Researcher: The target is UmoC: MKELLLTTLCLLSLPAIAMTEKAEQETANALVSGDYQQLRNVAYGMETGSFGHDHNPIAACALRRVILLVNSDKVDMTDFNNEAIACRKIEVTDNQQAWETAFTIAKSISATKKK

The starting minibinder is: QKKKLSPEESKKEIVVLAKLFGLPEIEDEYAFKAKKFMSPEEEEKFLKEIAKDLLKAIEEGGSSKEFLESEAEEYKEDPELSALYAFVASKTDQ

Here is the predicted structure of the unmutated complex.
């Protein structure tokens, strides 16, 4: 019983900390690269509060918009629908903030790719 | 110089723009009128065109606000669409 409790406590502590730190690294990588799949993974995690992400519907909405802006050659109607769903979950005033955030990130990605 | 859309195409673009910029009251007002006449392929085309134009404006050193204000001017013969572009521009501080 004590060995089972100690094993359970270690699993809950270490994986949770690692997943949170992993989520932060995945977010940073996605924001720097602008990669289609990396951005989609982070946006989903923030929208649902899963995979070590905090539930952050404003940031999720913003990232769905970044996907459309910097990956227009790869997106399809599913991506536009996902943006509409994510961005309808937040207040109108937060929606404008999500656009401003998305434009800032898209500018940063474009500037990194400029020669 | 000036863009011209049919009344039906204008309503489609208003719905698409409201969808992208998170204006659910405007989107809902036009949704039945637009979706009755807009195929999924046509909707995707309009959405992609707007997204590409926004990114191009950002890449060319412009701002999203300046792009949206330019669209409002180019559509000035379509008061509803022009007003929507101007409204969105007013909410985009940069």

All structures and binding effects discussed here are computed, not measured in a laboratory.

In the first round, does the binder gain or lose affinity with L20I?

Modeller: It loses predicted affinity. L20, in the binder's first helix, rests against target F80 and W99, while the variant has no reliable bound pose. Isoleucine is equally hydrophobic but branches nearer the backbone, which may fit these rings poorly. The starting design remains the parent, meaning the best so far, on which each round builds.

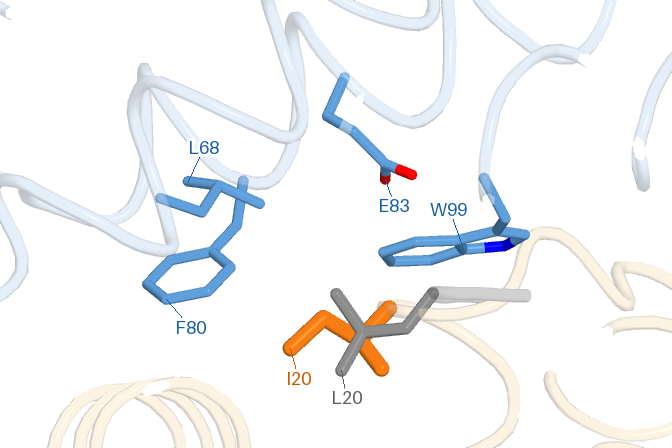
L20I near target F80 and W99, with the old side chain gray, the new one orange and target residues blue. In every panel, a dashed line is a polar contact in that particular model; only those that persist from model to model count as bonds in the text.

Researcher: Is the neighbouring replacement, F21V, likely to strengthen binding?

Modeller: No, it is predicted to weaken it greatly. Binder F21 lies against target W99, and with valine the complex cannot be placed with confidence. Valine is probably too short to stand in for the ring.

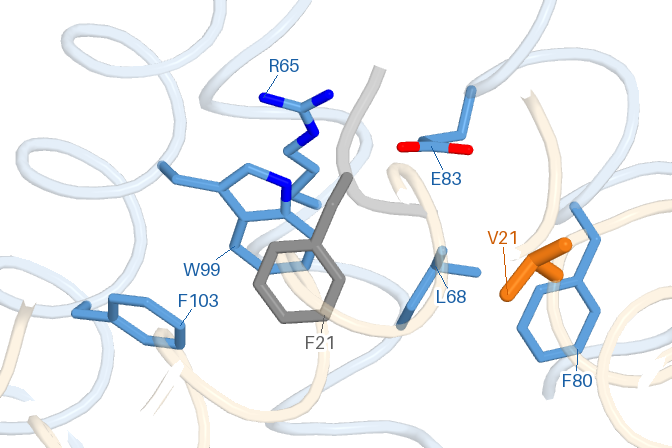
F21V laid onto the parent's pose, near target F80, W99 and F103.

Researcher: I need a binder at least as good as the parent. Does L47Y clear that bar?

Modeller: No, its predicted binding falls short. L47, in the binder's third helix, touches target M77 and F80. Tyrosine yields no dependable pose, so I can only infer that its rigid ring or polar hydroxyl suits this hydrophobic patch less well.

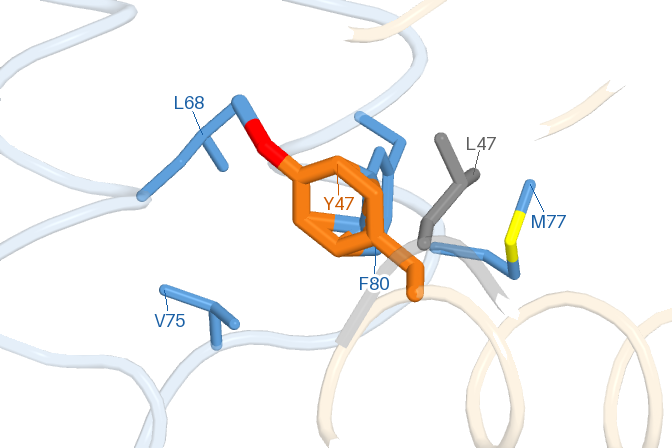
L47Y beside target M77 and F80.

Researcher: Could L54M boost binding?

Modeller: Yes, a large boost is predicted. In the third helix, leucine meets target L69 and F103; methionine keeps both and also reaches W99, plausibly because it is longer and more flexible. Elsewhere, backbone hydrogen bonds form with target Q96 and K107, while bonds to N81 and M77 disappear. This variant becomes the parent.

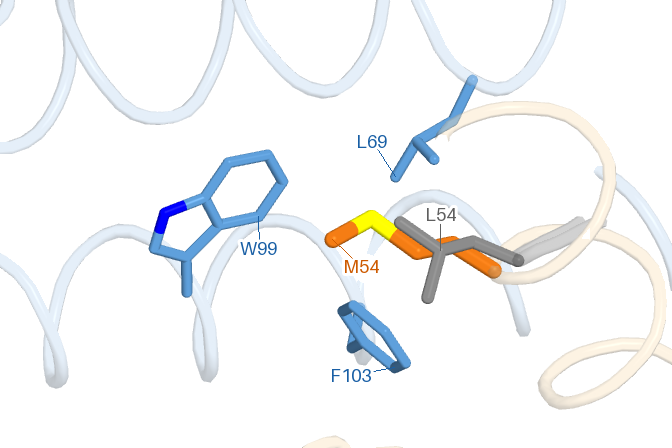
L54M among target L69, W99 and F103.

Researcher: Does L47F+F67M tend to improve or spoil binding?

Modeller: It spoils predicted binding badly. Binder L47 contacts target M77 and F80, and binder F67, in the fourth helix, contacts target F103. The variant has no trustworthy pose. A ring at 47 may again fit poorly, but either replacement could be responsible, and neither is kept.

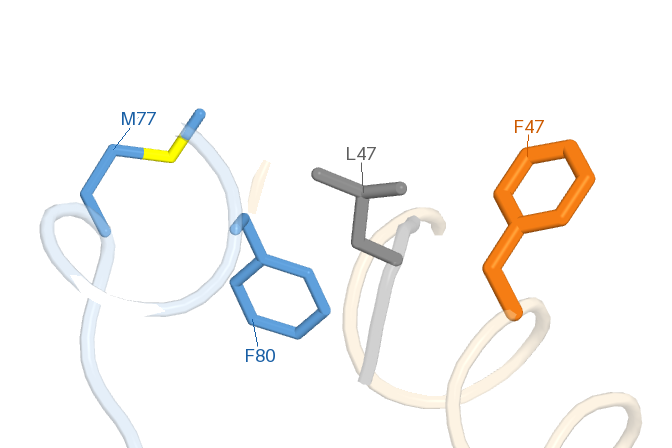
L47F laid onto the parent's pose, beside target M77 and F80.

Researcher: Does S64F gain or lose affinity compared with the parent?

Modeller: It gains a great deal of predicted affinity. Serine, in the binder's fourth helix, touches only target F103, whereas phenylalanine spreads across W99, E100 and F103. Burying more of this largely aromatic surface probably explains the gain, even though binder F21 slips off target W99. S64F is carried forward.

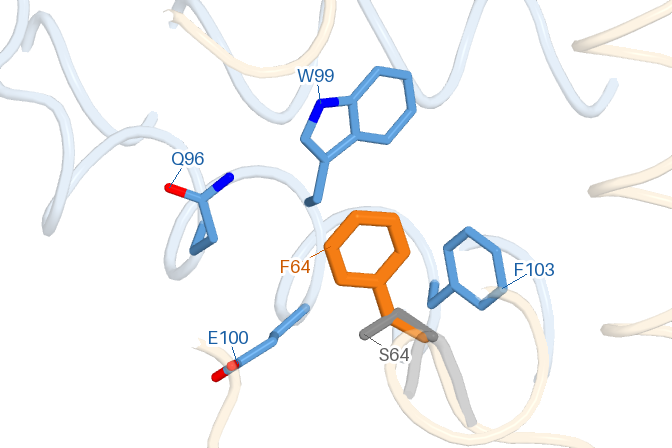
S64F with target W99, E100 and F103.

Researcher: Is A51L likely to tighten binding?

Modeller: No, it is predicted to be neutral. Alanine, in the third helix, only grazes target L68 and L69, while leucine settles against both, plus S72 and F80. The contacts don't explain why this extra packing brings no benefit. The parent keeps alanine.

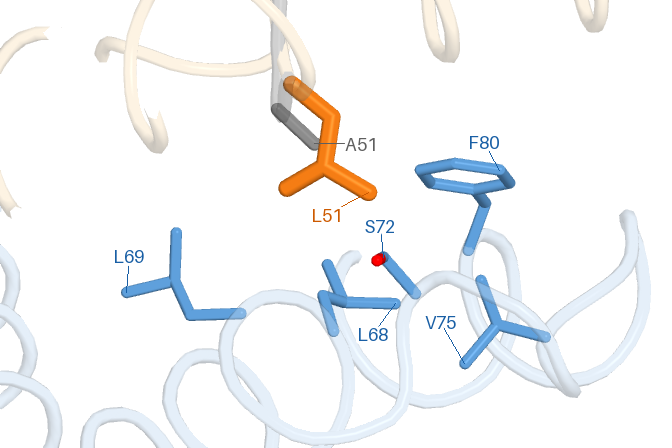
A51L among target L68, L69, S72 and F80.

Researcher: Is E44Y+L55R at least as good as the parent?

Modeller: Yes, its predicted binding surpasses the parent's. Both positions lie in the third helix. Binder E44 touches target M77, whereas tyrosine covers D76, M77 and F80. Binder L55 hardly reaches target L69 and S110, whereas arginine lies along L69 and S72 and hydrogen bonds to the L68 backbone. Either the broad ring or the long hydrogen bond donor could help, so the pair shares the credit and enters the parent together.

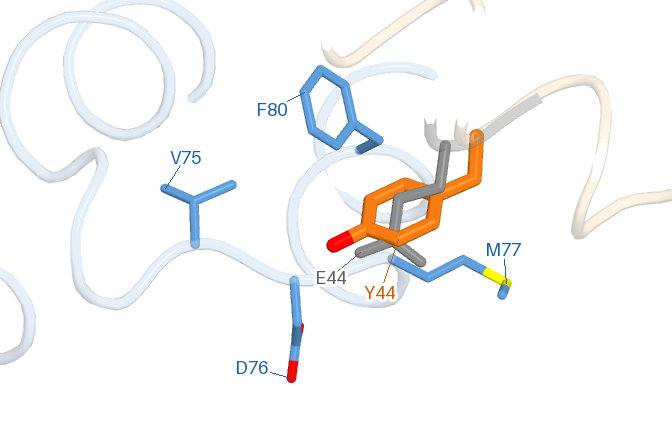
E44Y beside target D76, M77 and F80.

Researcher: Could F21M+G61E give binding a lift?

Modeller: No, modelled binding stays level. Methionine preserves position 21's backbone hydrogen bond with target Q96 and adds contact with W99. At binder loop position 61, glutamate trades a backbone hydrogen bond with target K107 for a salt bridge with K114. The replacements may each be neutral or may offset one another. Neither is adopted.

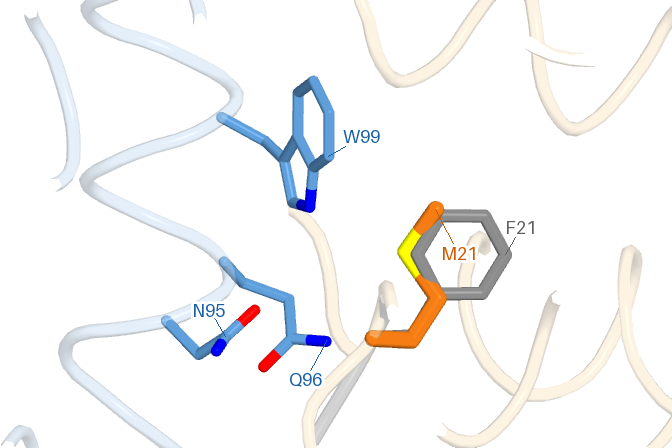
F21M near target N95, Q96 and W99.

Researcher: Would S63Y improve binding or spoil it?

Modeller: It is expected to spoil it. This binder loop serine skims target F103 and K107, and tyrosine only skims K107. Meanwhile, binder G61 loses its backbone bond with target K107, and binder F64 leaves target W99. The added bulk may disturb its neighbours while contributing little itself.

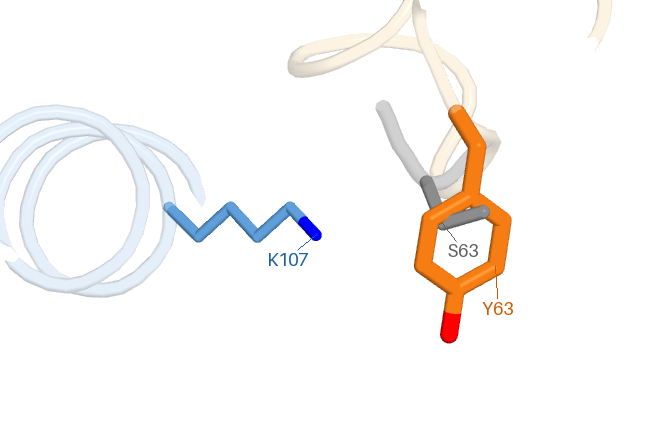
S63Y near target K107, with the parent laid onto the new pose.

Researcher: Does affinity rise or fall with G22Q?

Modeller: Neither; predicted affinity is conserved. Glycine, in the loop after the binder's first helix, scarcely meets target V92 and N95. Glutamine rests on N95 and hydrogen bonds to the target's C87 backbone, but such a bond may merely replace one with water. Glycine stays.

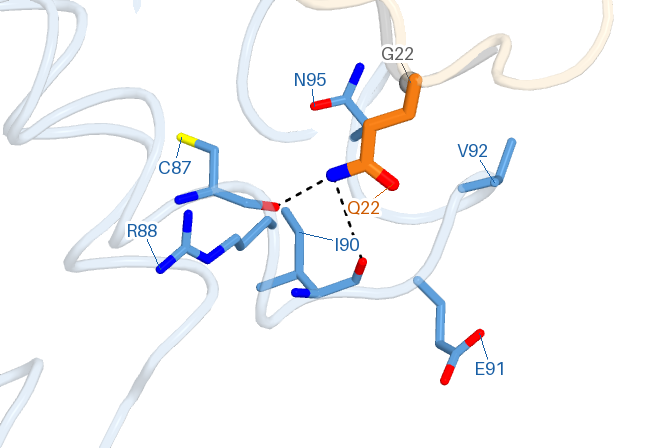
G22Q near target C87, V92 and N95.

Researcher: Does I58V measure up to the parent?

Modeller: Yes, it matches the parent's predicted binding, without displacing it. Valine at this third-helix position gives up target L69 but holds F103, A106 and K107, suggesting that isoleucine's extra carbon is dispensable.

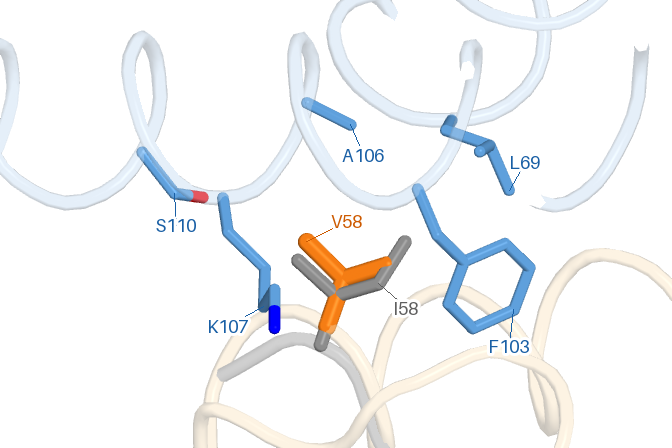
I58V among target L69, F103, A106 and K107.

Researcher: Could F64M boost affinity?

Modeller: No, computed affinity holds steady, and F64 stays. Methionine covers target W99, E100 and F103, as phenylalanine does. Since serine fares much worse, hydrophobic bulk seems to matter here more than a ring.

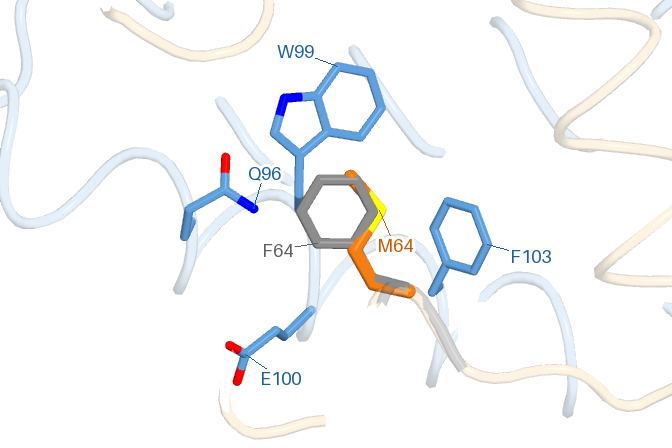
F64M against target W99, E100 and F103.

Researcher: Does D93T tend to help or harm binding?

Modeller: Neither, in the predictions. Aspartate, in the binder's terminal loop, sits near the similarly negative target E100. Threonine removes that charge and keeps the backbone hydrogen bond with E100, so any repulsion is probably minor. The parent is unchanged.

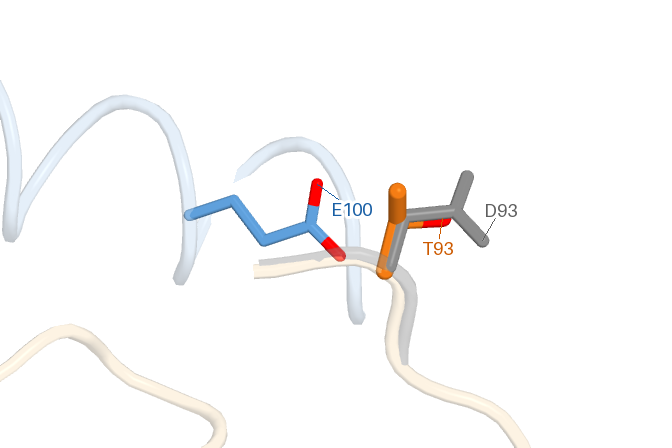
D93T beside target E100.

Researcher: Does G22T gain affinity or lose it?

Modeller: It loses modelled affinity. Threonine makes fuller contact than glycine with target V92 and N95 and hydrogen bonds to N95. However, binder F21 and R55 lose their bonds with target Q96 and L68, respectively. Branching beside the backbone may strain a loop that accommodates glycine or glutamine.

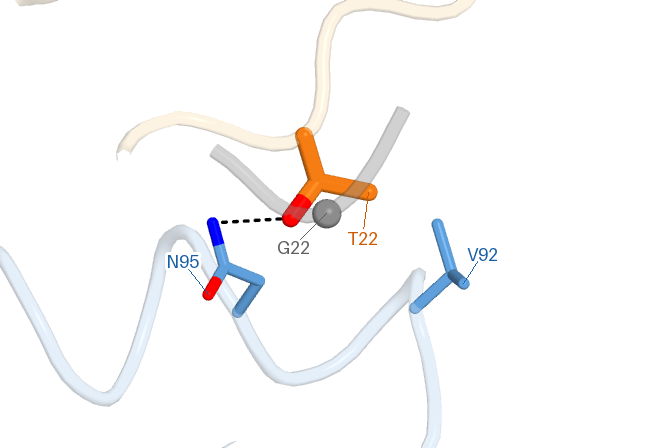
G22T beside target V92 and N95.

Researcher: Is I58V+F67Y likely to strengthen binding?

Modeller: No, the prediction is neutral. Valine again lets go of target L69, and tyrosine meets target F103 just as phenylalanine does, its hydroxyl finding no partner on the target. Binder G61 loses its bond with target K107 at no evident net cost. Neither replacement is retained.

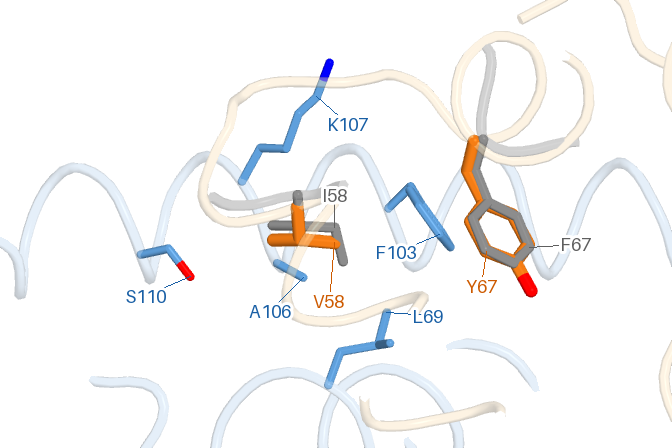
I58V+F67Y with target L69, F103, A106 and K107.

Researcher: Does G22V clear the bar set by the parent?

Modeller: No, its expected binding falls short. Like glycine, valine only brushes target V92 and N95, and binder L20 loses its backbone bond with target R65. Valine shares threonine's early branch, which glutamine lacks, supporting the idea that this shape hampers the loop.

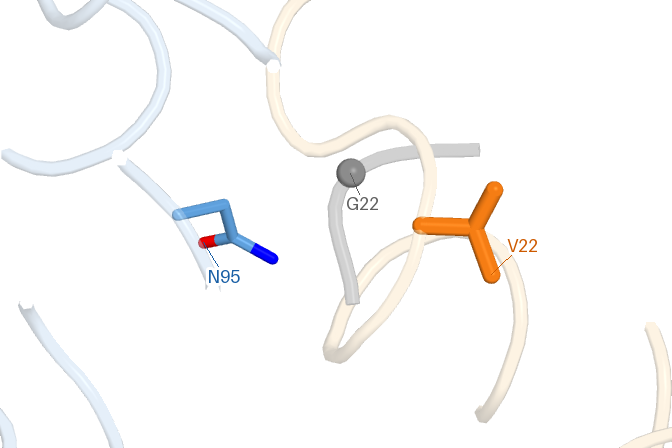
G22V near target N95.

Researcher: Could D93N enhance binding?

Modeller: No, predicted binding stays level, so aspartate remains. Asparagine drops the charge while keeping a similar shape and the backbone bond with target E100. As with threonine, the charge appears to matter little.

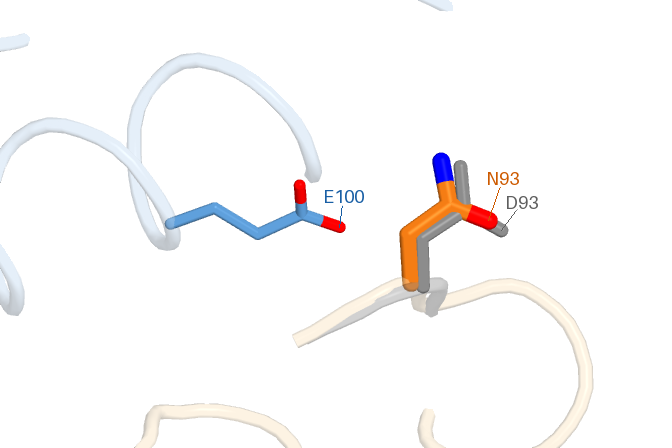
D93N next to target E100.

Researcher: Does L20F+Y44L tend to improve or spoil binding?

Modeller: It is predicted to spoil it. Phenylalanine at 20 keeps target W99 and adds L68 and F80, but loses the backbone bond with R65. Leucine at 44 touches target D76, M77 and F80, as tyrosine does. Binder R55 also loses its bond with target L68 and its contact with S72. The interface may shift unfavorably, though neither replacement can be blamed alone.

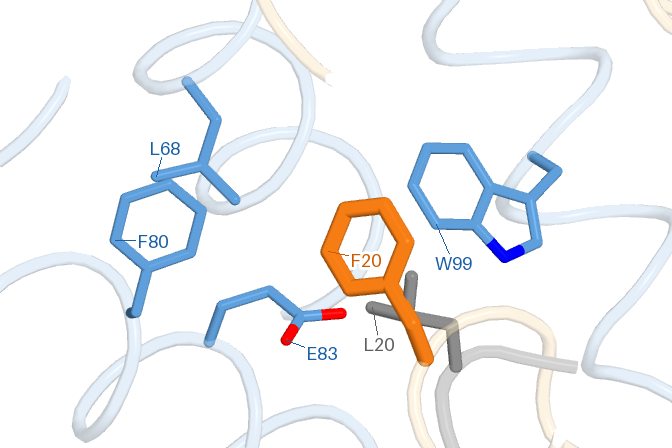
L20F among target L68, F80 and W99.

Researcher: Which design is best overall?

Modeller: The one carrying E44Y+L54M+L55R+S64F. It is predicted to bind far better than the start, with a confidently modelled interface.

Its sequence is: QKKKLSPEESKKEIVVLAKLFGLPEIEDEYAFKAKKFMSPEEEYKFLKEIAKDMRKAIEEGGSFKEFLESEAEEYKEDPELSALYAFVASKTDQ

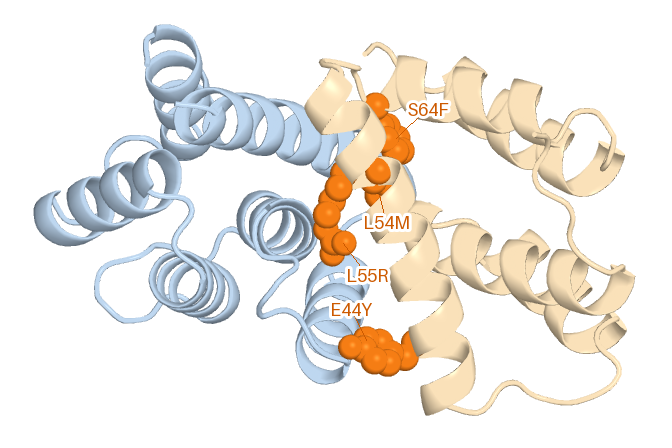
The whole final complex, with the target pale blue, the binder pale orange and side chains that differ from the start as orange spheres.

Researcher: What does this target want from a binder?

Modeller: The predictions favor hydrophobic coverage of target L69, W99 and F103. That means a long, flexible methionine at binder position 54 and a large nonpolar residue, phenylalanine or methionine, at 64, supported by isoleucine or valine at 58 and an aromatic ring at 67. Around target M77 and F80, they favor leucine at 47 and tyrosine at 44, the latter paired with arginine at 55, which reaches the target's L68 backbone. Near target W99, leucine suits binder position 20 and phenylalanine suits 21, where methionine is tolerated alongside G61E.

They disfavor side chains that branch beside the backbone at binder positions 20 to 22, tyrosine at 63, and tyrosine or possibly any ring at 47. Extra bulk at 51 and removal of the charge at 93 bring no predicted benefit. The largest predicted gains come from side chains that span target W99 and F103 together.